# Fitting a minibinder to an OB domain

The surface covered by the binder in this study belonged to an OB domain-containing protein. It consisted of β-strands and their connecting loops, where aromatic rings lay among polar and charged side chains.

Target sequence: MKISELVPKQGNVELEEVEVTEKGEIREFSKFGKPGRVCNITVKDDTGSVQMTLWNEQIDEVKEGDKLKITDGWVGEWQGEKQLSTGRNGKFEVLK

Starting minibinder, 81 residues: GEDDEGVTEEGAEVEGEPQLLKLVAYFPRLAQRMFNAYARGRFRRFRRLVRRFARKQHMVRRETRAFRRRLIRDIREALAQ

Structure prediction before any mutation:
């Protein structure tokens, strides 16, 4: 599927190849005493762009310019904007 | 959880994890209030806080139950430390 086809609350998202165009600031948080990190990146294909949320070690695996394949992803909504993530069972693969 | 179903439902726990991470990352004060309510035995307040978050995230009943069970597990683990 393509980025333009994504809708909020959609699961089983399959994106064959998207390009990371921007890596946002890393935000640190605490999960009841356990540290965590979150970072929003922008990914694009020939149909559009979307924000994608990366957690913890996912952040370290991705840099601007990378190509990603997303399997069983999830589209959420944050402050009125779509937010892609791996979700409960999804994953991504860096294609470089 | 008192039933074995809640402890062994790996699918339900996986389903609740993204919402738990979003809670603690983007709603840290609410997460702390949920933690404090549960830790102090204020379970009606705990449930109310969870329902309010679930409503704002447009979670259906199944998602809310999975989220709550995962949240309770993580709170209990933190309290055991």
């Amino acid at each position: 599927m393509k980025i333009s086809e994504l809708v909020p609350k959609q699961g089983n998202v399959e994106l064959e190849e998207v390009e990371v165009t921007e890596k946002g600031e890393i935000r640190e948080f605490s999960k009841f005493g356990k540290p965590g990190r979150v970072c929003n990146i922008t990914v694009k294909d020939d149909t559009g762009s979307v924000q994608m949320t990366l957690w913890n070690e996912q952040i370290d695996e991705v840099k601007e310019g990378d190509k990603l394949k997303i399997t069983d992803g999830w589209v959420g909504e944050w402050q009125g904007e779509k937010q892609l993530s791996t979700g409960r069972n999804g994953k991504f693969e860096v294609l470089k | 959880g008192e039933d074995d179903e809640g402890v062994t439902e790996e699918g339900a726990e996986v389903e609740g994890e993204p919402q738990l991470l979003k809670l603690v990352a983007y709603f840290p004060r609410l997460a702390q209030r949920m933690f404090n309510a549960y830790a102090r035995g204020r379970f009606r307040r705990f449930r109310r806080l969870v329902r309010r978050f679930a409503r704002k995230q447009h979670m259906v009943r199944r998602e809310t139950r999975a989220f709550r069970r995962r949240l309770i597990r993580d709170i209990r683990e933190a309290l055991a430390q």

All structures were computed, and every statement about binding was a prediction from a modelled interface, not a measurement. Each design was made from, and compared with, the best one so far, called the reference. Mutations always refer to the binder.

## Design 1

Applied to the starting binder, Leu20Arg/Leu21Gln/Ile75Arg was predicted to be detrimental to binding. Hydrophobic side chains in helices 1 and 4 became polar or charged. Neither binder could be placed reliably on the target, so contacts offered no explanation.

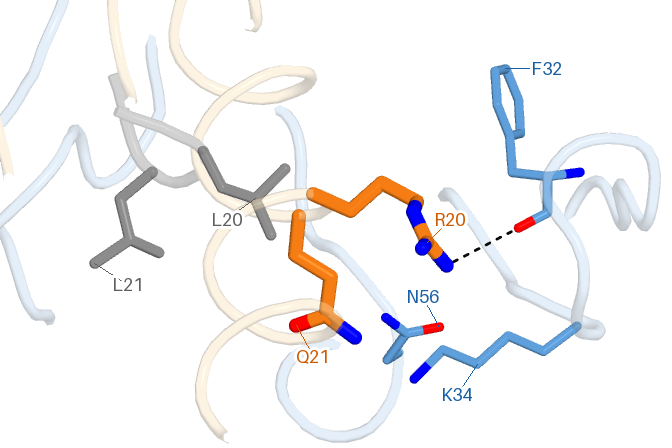
Leu20Arg and Leu21Gln near target Phe32, Lys34 and Asn56 (blue), with old side chains gray, new ones orange and the old binder overlaid on the new pose. Each close-up shows one of several predicted models, with close polar atoms joined by dashes; the text follows the consensus of the predictions, so the two can differ.

## Design 2

Ile75Phe alone impaired predicted binding. It kept this helix 4 position hydrophobic while adding an aromatic ring, but the binding mode remained uncertain, as did the cause.

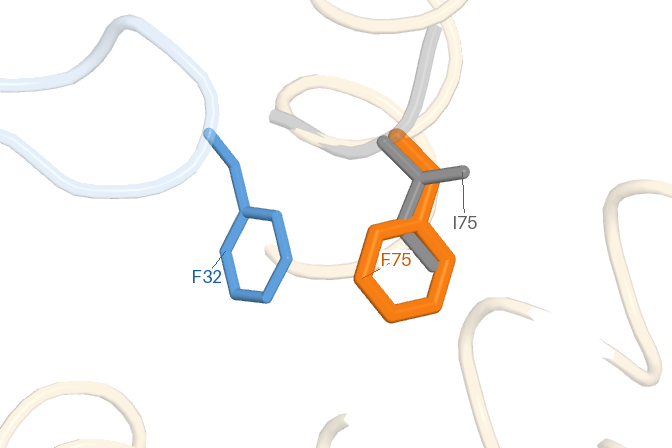
Ile75Phe near target Phe32, with the old binder overlaid on the new pose.

## Design 3

For Phe27Arg/Asp74Glu, binding was expected to be weaker than the reference's. A loop residue became positive and an acidic side chain in helix 4 grew longer, again with no dependable pose to interpret. The starting binder remained the reference.

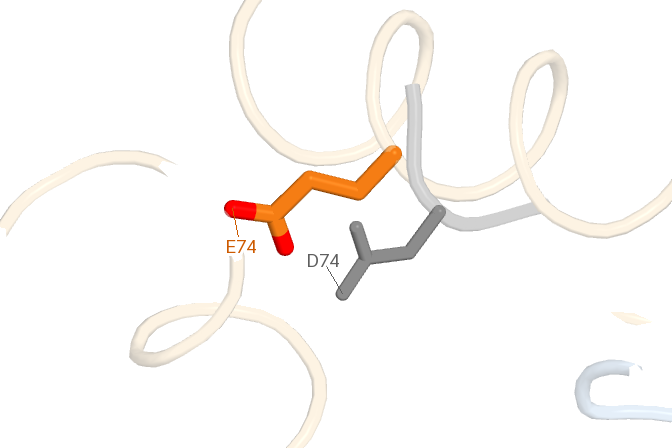
Asp74Glu, with the old binder overlaid on the new pose and no target residue near enough to draw.

## Design 4

Of the reference and Val14Arg/Pro18Gln/Val24Ala, the better predicted binder was the variant, by a large margin. Helix 1, which carried all three mutations, now had a defined place on the target. Arg14 formed a salt bridge with target Asp72, hydrogen-bonded to the target backbone at Asp72 and Thr86, and lay against target Trp74. Gln18 grazed target Trp74, Gly76, Gln83 and Ser85, while Ala24 rested on target Phe29 and Lys31.

Arginine can donate several hydrogen bonds at once, and removing a proline may have steadied the helix, but the contributions could not be separated. All three mutations were carried forward.

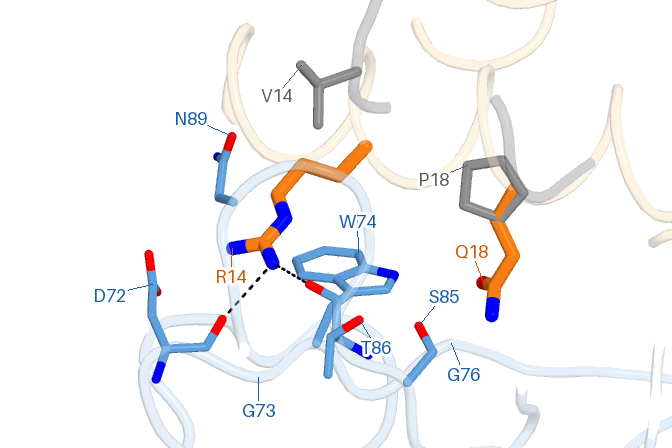
Val14Arg and Pro18Gln near target Asp72, Trp74, Ser85 and Thr86, with the old binder overlaid on the new pose.

## Design 5

In the new reference, Ala25Arg/Gln57Leu was predicted to be highly detrimental. Ala25 had nestled against target Phe29 and Trp55, its backbone hydrogen-bonded to target Arg27, and Gln57 in helix 3 had touched target Trp78. The variant had no reliable pose. Arginine may have been too large for the alanine's site, although neither mutation was tested alone.

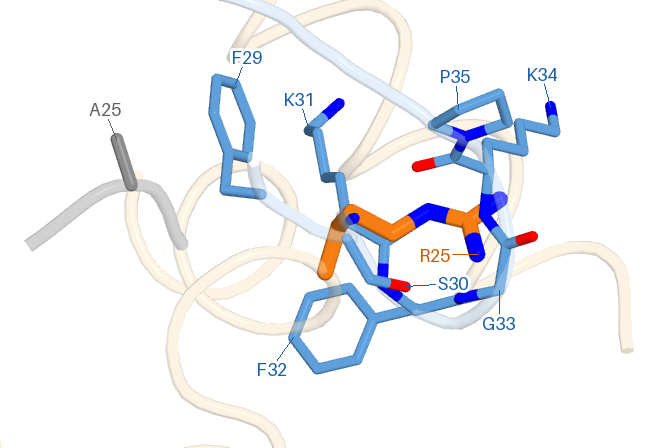
Ala25Arg near target Phe29, Ser30, Lys31 and Phe32, with the variant overlaid on the earlier pose.

## Design 6

Arg14Val/Ala24Val/Phe27Leu greatly impaired predicted binding. It removed the arginine paired with target Asp72, enlarged the residue beside target Phe29 and Lys31, and replaced a loop ring that had touched target Trp78. The binder again lacked a defined placement, plausibly because two mutations from design 4 had been reversed.

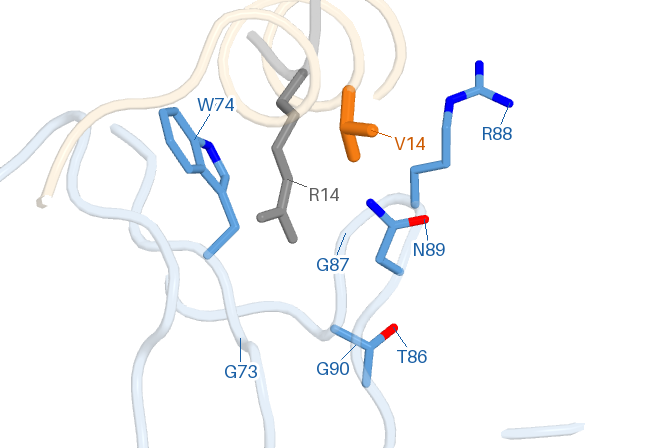
Arg14Val near target Trp74, Thr86, Arg88 and Asn89.

## Design 7

For Lys22Phe, binding was expected to be stronger than the reference's. In helix 1, Lys22 had touched target Trp78 and hydrogen-bonded to target Gln83. Phenylalanine gave up that bond but contacted both residues and also reached target Trp55. Nearby, binder Gln18 gained a hydrogen bond to target Ser85, and binder Gln19 gained one to the backbone of target Glu77.

This single mutation suggested that a site flanked by tryptophans suited a nonpolar ring better than a charge, which is costly to withdraw from water. Phe22 was retained.

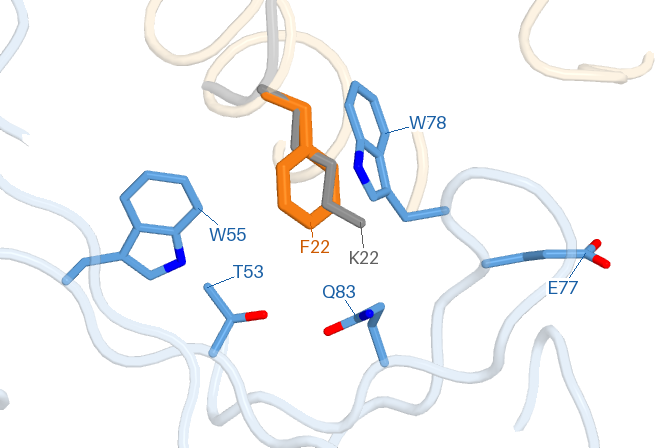
Lys22Phe among target Thr53, Trp55, Trp78 and Gln83.

## Design 8

Between the reference and Arg14Ala/Ala24Tyr, the prediction favored the reference. Ala14 still touched target Trp74 but lost arginine's salt bridge and hydrogen bonds. Tyr24 kept contact with target Phe29 and Lys31 and added Phe32, while binder Glu77 lost a salt bridge to target Lys34. The extra packing apparently did not repay the polar losses.

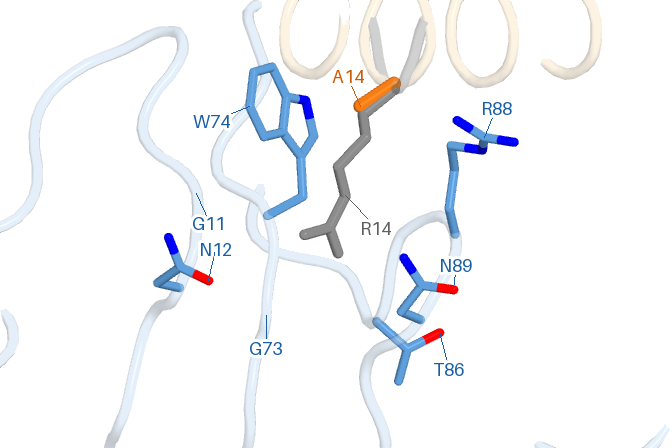
Arg14Ala near target Asn12, Trp74, Thr86 and Asn89.

## Design 9

Applied to the reference, Glu15Trp/Phe35Val/Ala78Gly was predicted to be severely detrimental. In helix 1, Glu15 had touched target Lys9 and hydrogen-bonded to target Trp74. Trp15 instead lay against target Trp74, Gly87 and Arg88, and binder Arg14 and Gln19 lost their bonds to the target backbone. Val35 in helix 2 still met target Phe32, and Gly78 in helix 4 still brushed it. The bulky indole may have displaced helix 1, though the other mutations could also have loosened the fold.

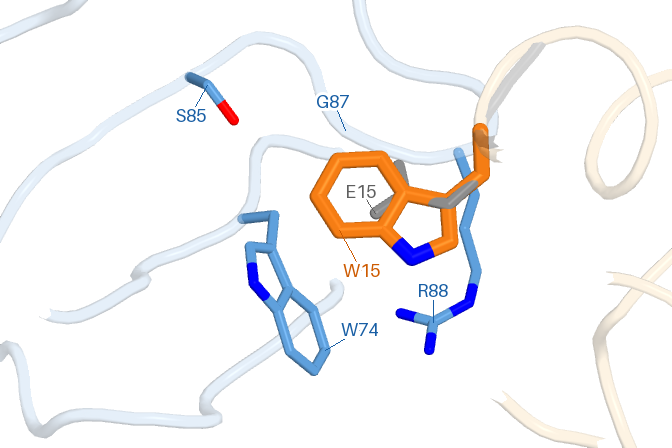
Glu15Trp near target Trp74, Gly87 and Arg88, with the old binder overlaid on the new pose.

## Design 10

Gln19Asp/Glu63Arg sharply reduced predicted binding. The shorter Asp19 lost the hydrogen bond to the backbone of target Glu77 and only skimmed target Trp78. In helix 4, Arg63 bonded to that backbone instead, abandoning the salt bridge that Glu63 had made with target Lys9. Binder Glu15 also lost hold of target Trp74. Reversing a charge beside a lysine probably contributed to this rearrangement.

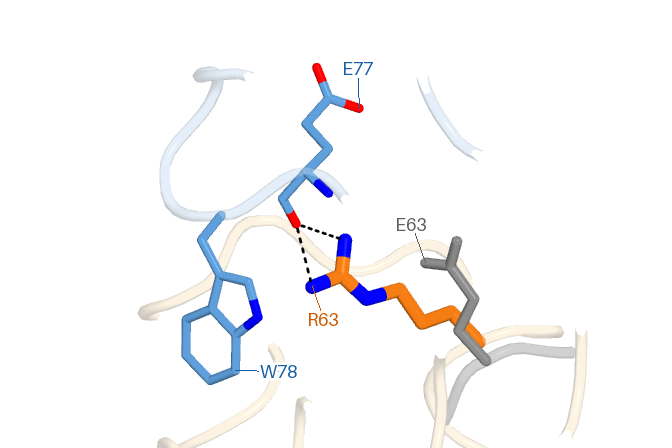
Glu63Arg near target Glu77 and Trp78, with the old binder overlaid on the new pose.

## Design 11

For Glu15Asp/Glu17Asp/Leu21Ala, weaker binding than the reference's was expected. All three mutations shortened helix 1 side chains. Asp15 lost the hydrogen bond to target Trp74, Asp17 kept the salt bridge to target Arg88 without the accompanying packing, and Ala21 still touched target Trp55. Binder Gln18 switched its hydrogen bond from target Ser85 to Trp74. Since every charge was preserved, reach and bulk seemed to matter.

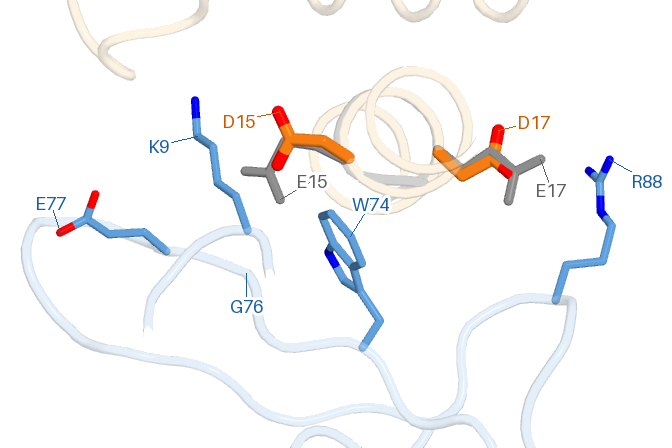
Glu15Asp and Glu17Asp near target Lys9, Trp74 and Arg88.

## Design 12

Of the reference and Phe27Leu/Val60Ser, the better predicted binder was the variant. Both positions lay in loops. Leu27 kept the contact with target Trp78, and residue 60 had no lasting target contact before or after. Binder Gln19 and Phe53 now met that tryptophan as binder Tyr26 left it, and binder Gln18 gained a hydrogen bond to the backbone of target Gln83.

Repacking around the tryptophan may have explained the gain, though neither mutation could be credited alone. Both were carried forward, and Phe27Leu now looked an unlikely sole cause of the loss in design 6.

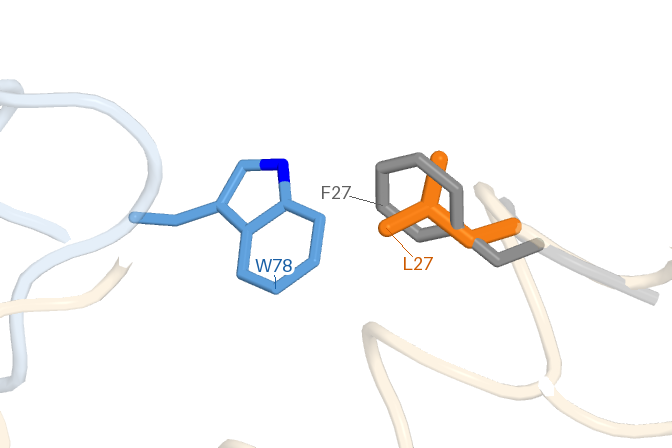
Phe27Leu beside target Trp78.

## Design 13

In this reference, Phe22Trp/Phe53Tyr/Asp74His was predicted to be detrimental. Trp22 reached target Gly76 and Glu77 but left Thr53, and binder Gln18 lost its bond to the target backbone. Tyr53 in helix 3 stayed against target Trp78, while His74 in helix 4 gave up a salt bridge to target Lys31. Either the larger ring at position 22 or the missing charge could have accounted for the decline.

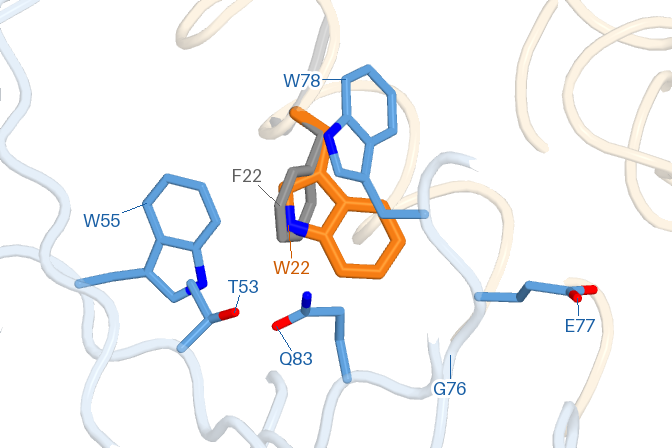
Phe22Trp among target Thr53, Trp55, Gly76, Glu77, Trp78 and Gln83.

## Design 14

Gln18Trp/Leu71Phe impaired modelled binding. Trp18 spread over target Trp74, Gly76, Glu77, Trp78 and Gln83 but lost glutamine's hydrogen bonds, and binder Glu15 and Gln19 lost theirs too. Phe71 in helix 4 touched target Phe32, as leucine had. Broader contact appeared to be a poor exchange for a fitted polar network.

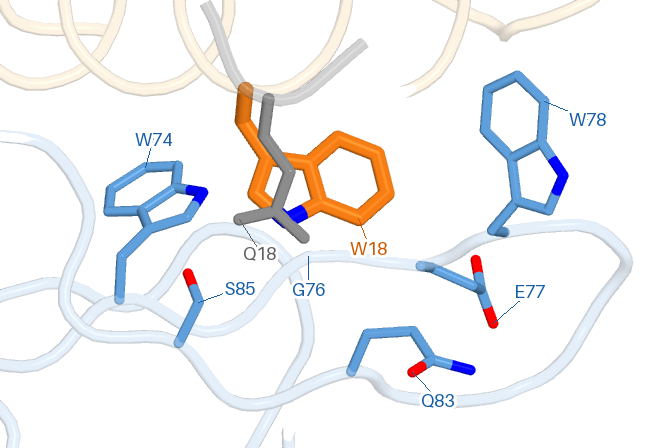
Gln18Trp near target Trp74, Trp78, Gln83 and Ser85.

## Design 15

For Arg14Val/Gln18Arg/Phe22Lys, binding was expected to fall below the reference's. Val14 touched target Trp74, Gly87 and Arg88 but could not pair with Asp72. Arg18 hydrogen-bonded to target Ser85 and the Thr86 backbone, and Lys22 to target Thr53 and Gln83. These bonds apparently did not compensate for losing Arg14 and Phe22, in keeping with designs 7 and 8.

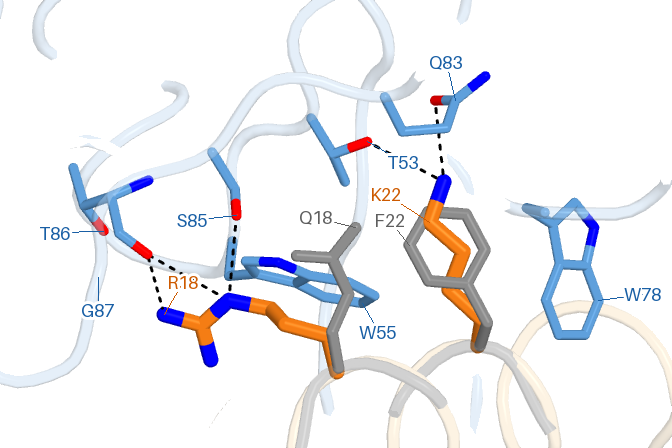
Phe22Lys and Gln18Arg near target Thr53, Trp55, Gln83, Ser85 and Thr86.

## Design 16

Between the reference and Gly11Asp/Phe22Arg, the stronger computed binder was the reference. Asp11 in helix 1 made firmer contact with target Trp74. Arg22 kept phenylalanine's neighbors and added a hydrogen bond to target Thr53, but binder Gln18 lost its bond to the backbone of target Gln83. As with lysine, a positive charge seemed less suitable at position 22, although Asp11 may have shared the cost.

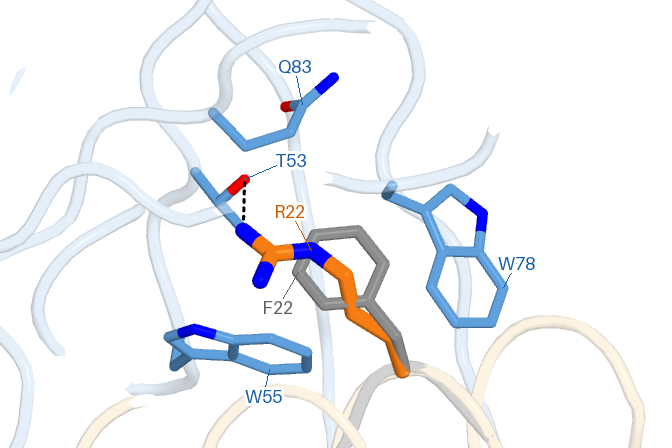
Phe22Arg among target Thr53, Trp55, Trp78 and Gln83.

## Design 17

Applied alone, Leu71Arg was predicted to be detrimental. Both side chains lay against target Phe32, but binder Ala24 lost contact with target Lys31, and binder Gln57 lost a hydrogen bond to the backbone of target Gln79. Compact, nonpolar leucine probably covered the ring with less disturbance to the rest of the interface.

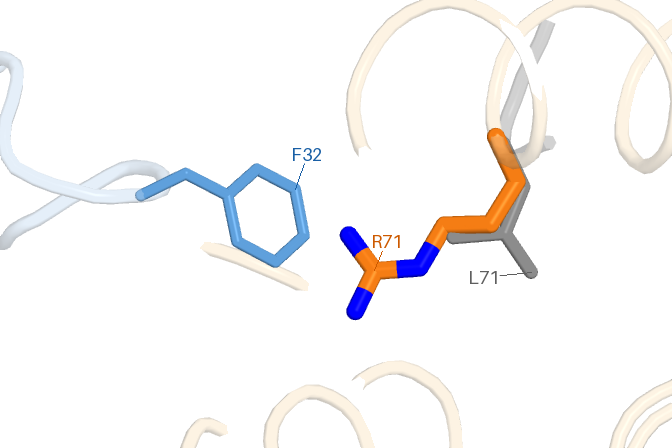
Leu71Arg beside target Phe32.

## What the predictions favored

The best binder overall was design 12, which carried Val14Arg/Pro18Gln/Lys22Phe/Val24Ala/Phe27Leu/Val60Ser and was predicted to bind far better than the starting sequence.

Final sequence: GEDDEGVTEEGAEREGEQQLLFLAAYLPRLAQRMFNAYARGRFRRFRRLVRRFARKQHMSRRETRAFRRRLIRDIREALAQ

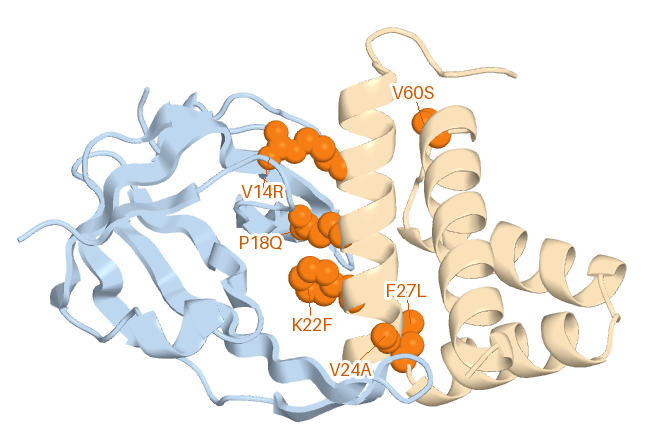
The final complex, with the target pale blue, the binder pale orange and side chains that differ from the start as orange spheres.

Helix 1 carried most of the modelled interface. Along its first part, the predictions favored long polar side chains: Arg14 for target Asp72 and the nearby backbone, Glu15 for target Trp74, Glu17 for target Arg88, Gln18 for target Gln83 and Ser85, and Gln19 for the backbone of target Glu77. Farther along, they favored Phe22 against target Trp55 and Trp78, and small residues at positions 24 and 25 against target Phe29. Beyond this helix, Leu27 and Leu71 covered target Trp78 and Phe32, respectively, while acidic Glu63 and Asp74 paired with target Lys9 and Lys31.

The predictions argued against positive charge at binder positions 22, 25, 63 and 71, tryptophan at 15, 18 and 22, and shortening the polar side chains of helix 1. Only the preferences for Phe22 over lysine and Leu71 over arginine were isolated by single mutations, so the rest were less certain. Overall, the predictions favored moderately sized nonpolar groups on the target's rings, surrounded by polar side chains long enough to reach their partners.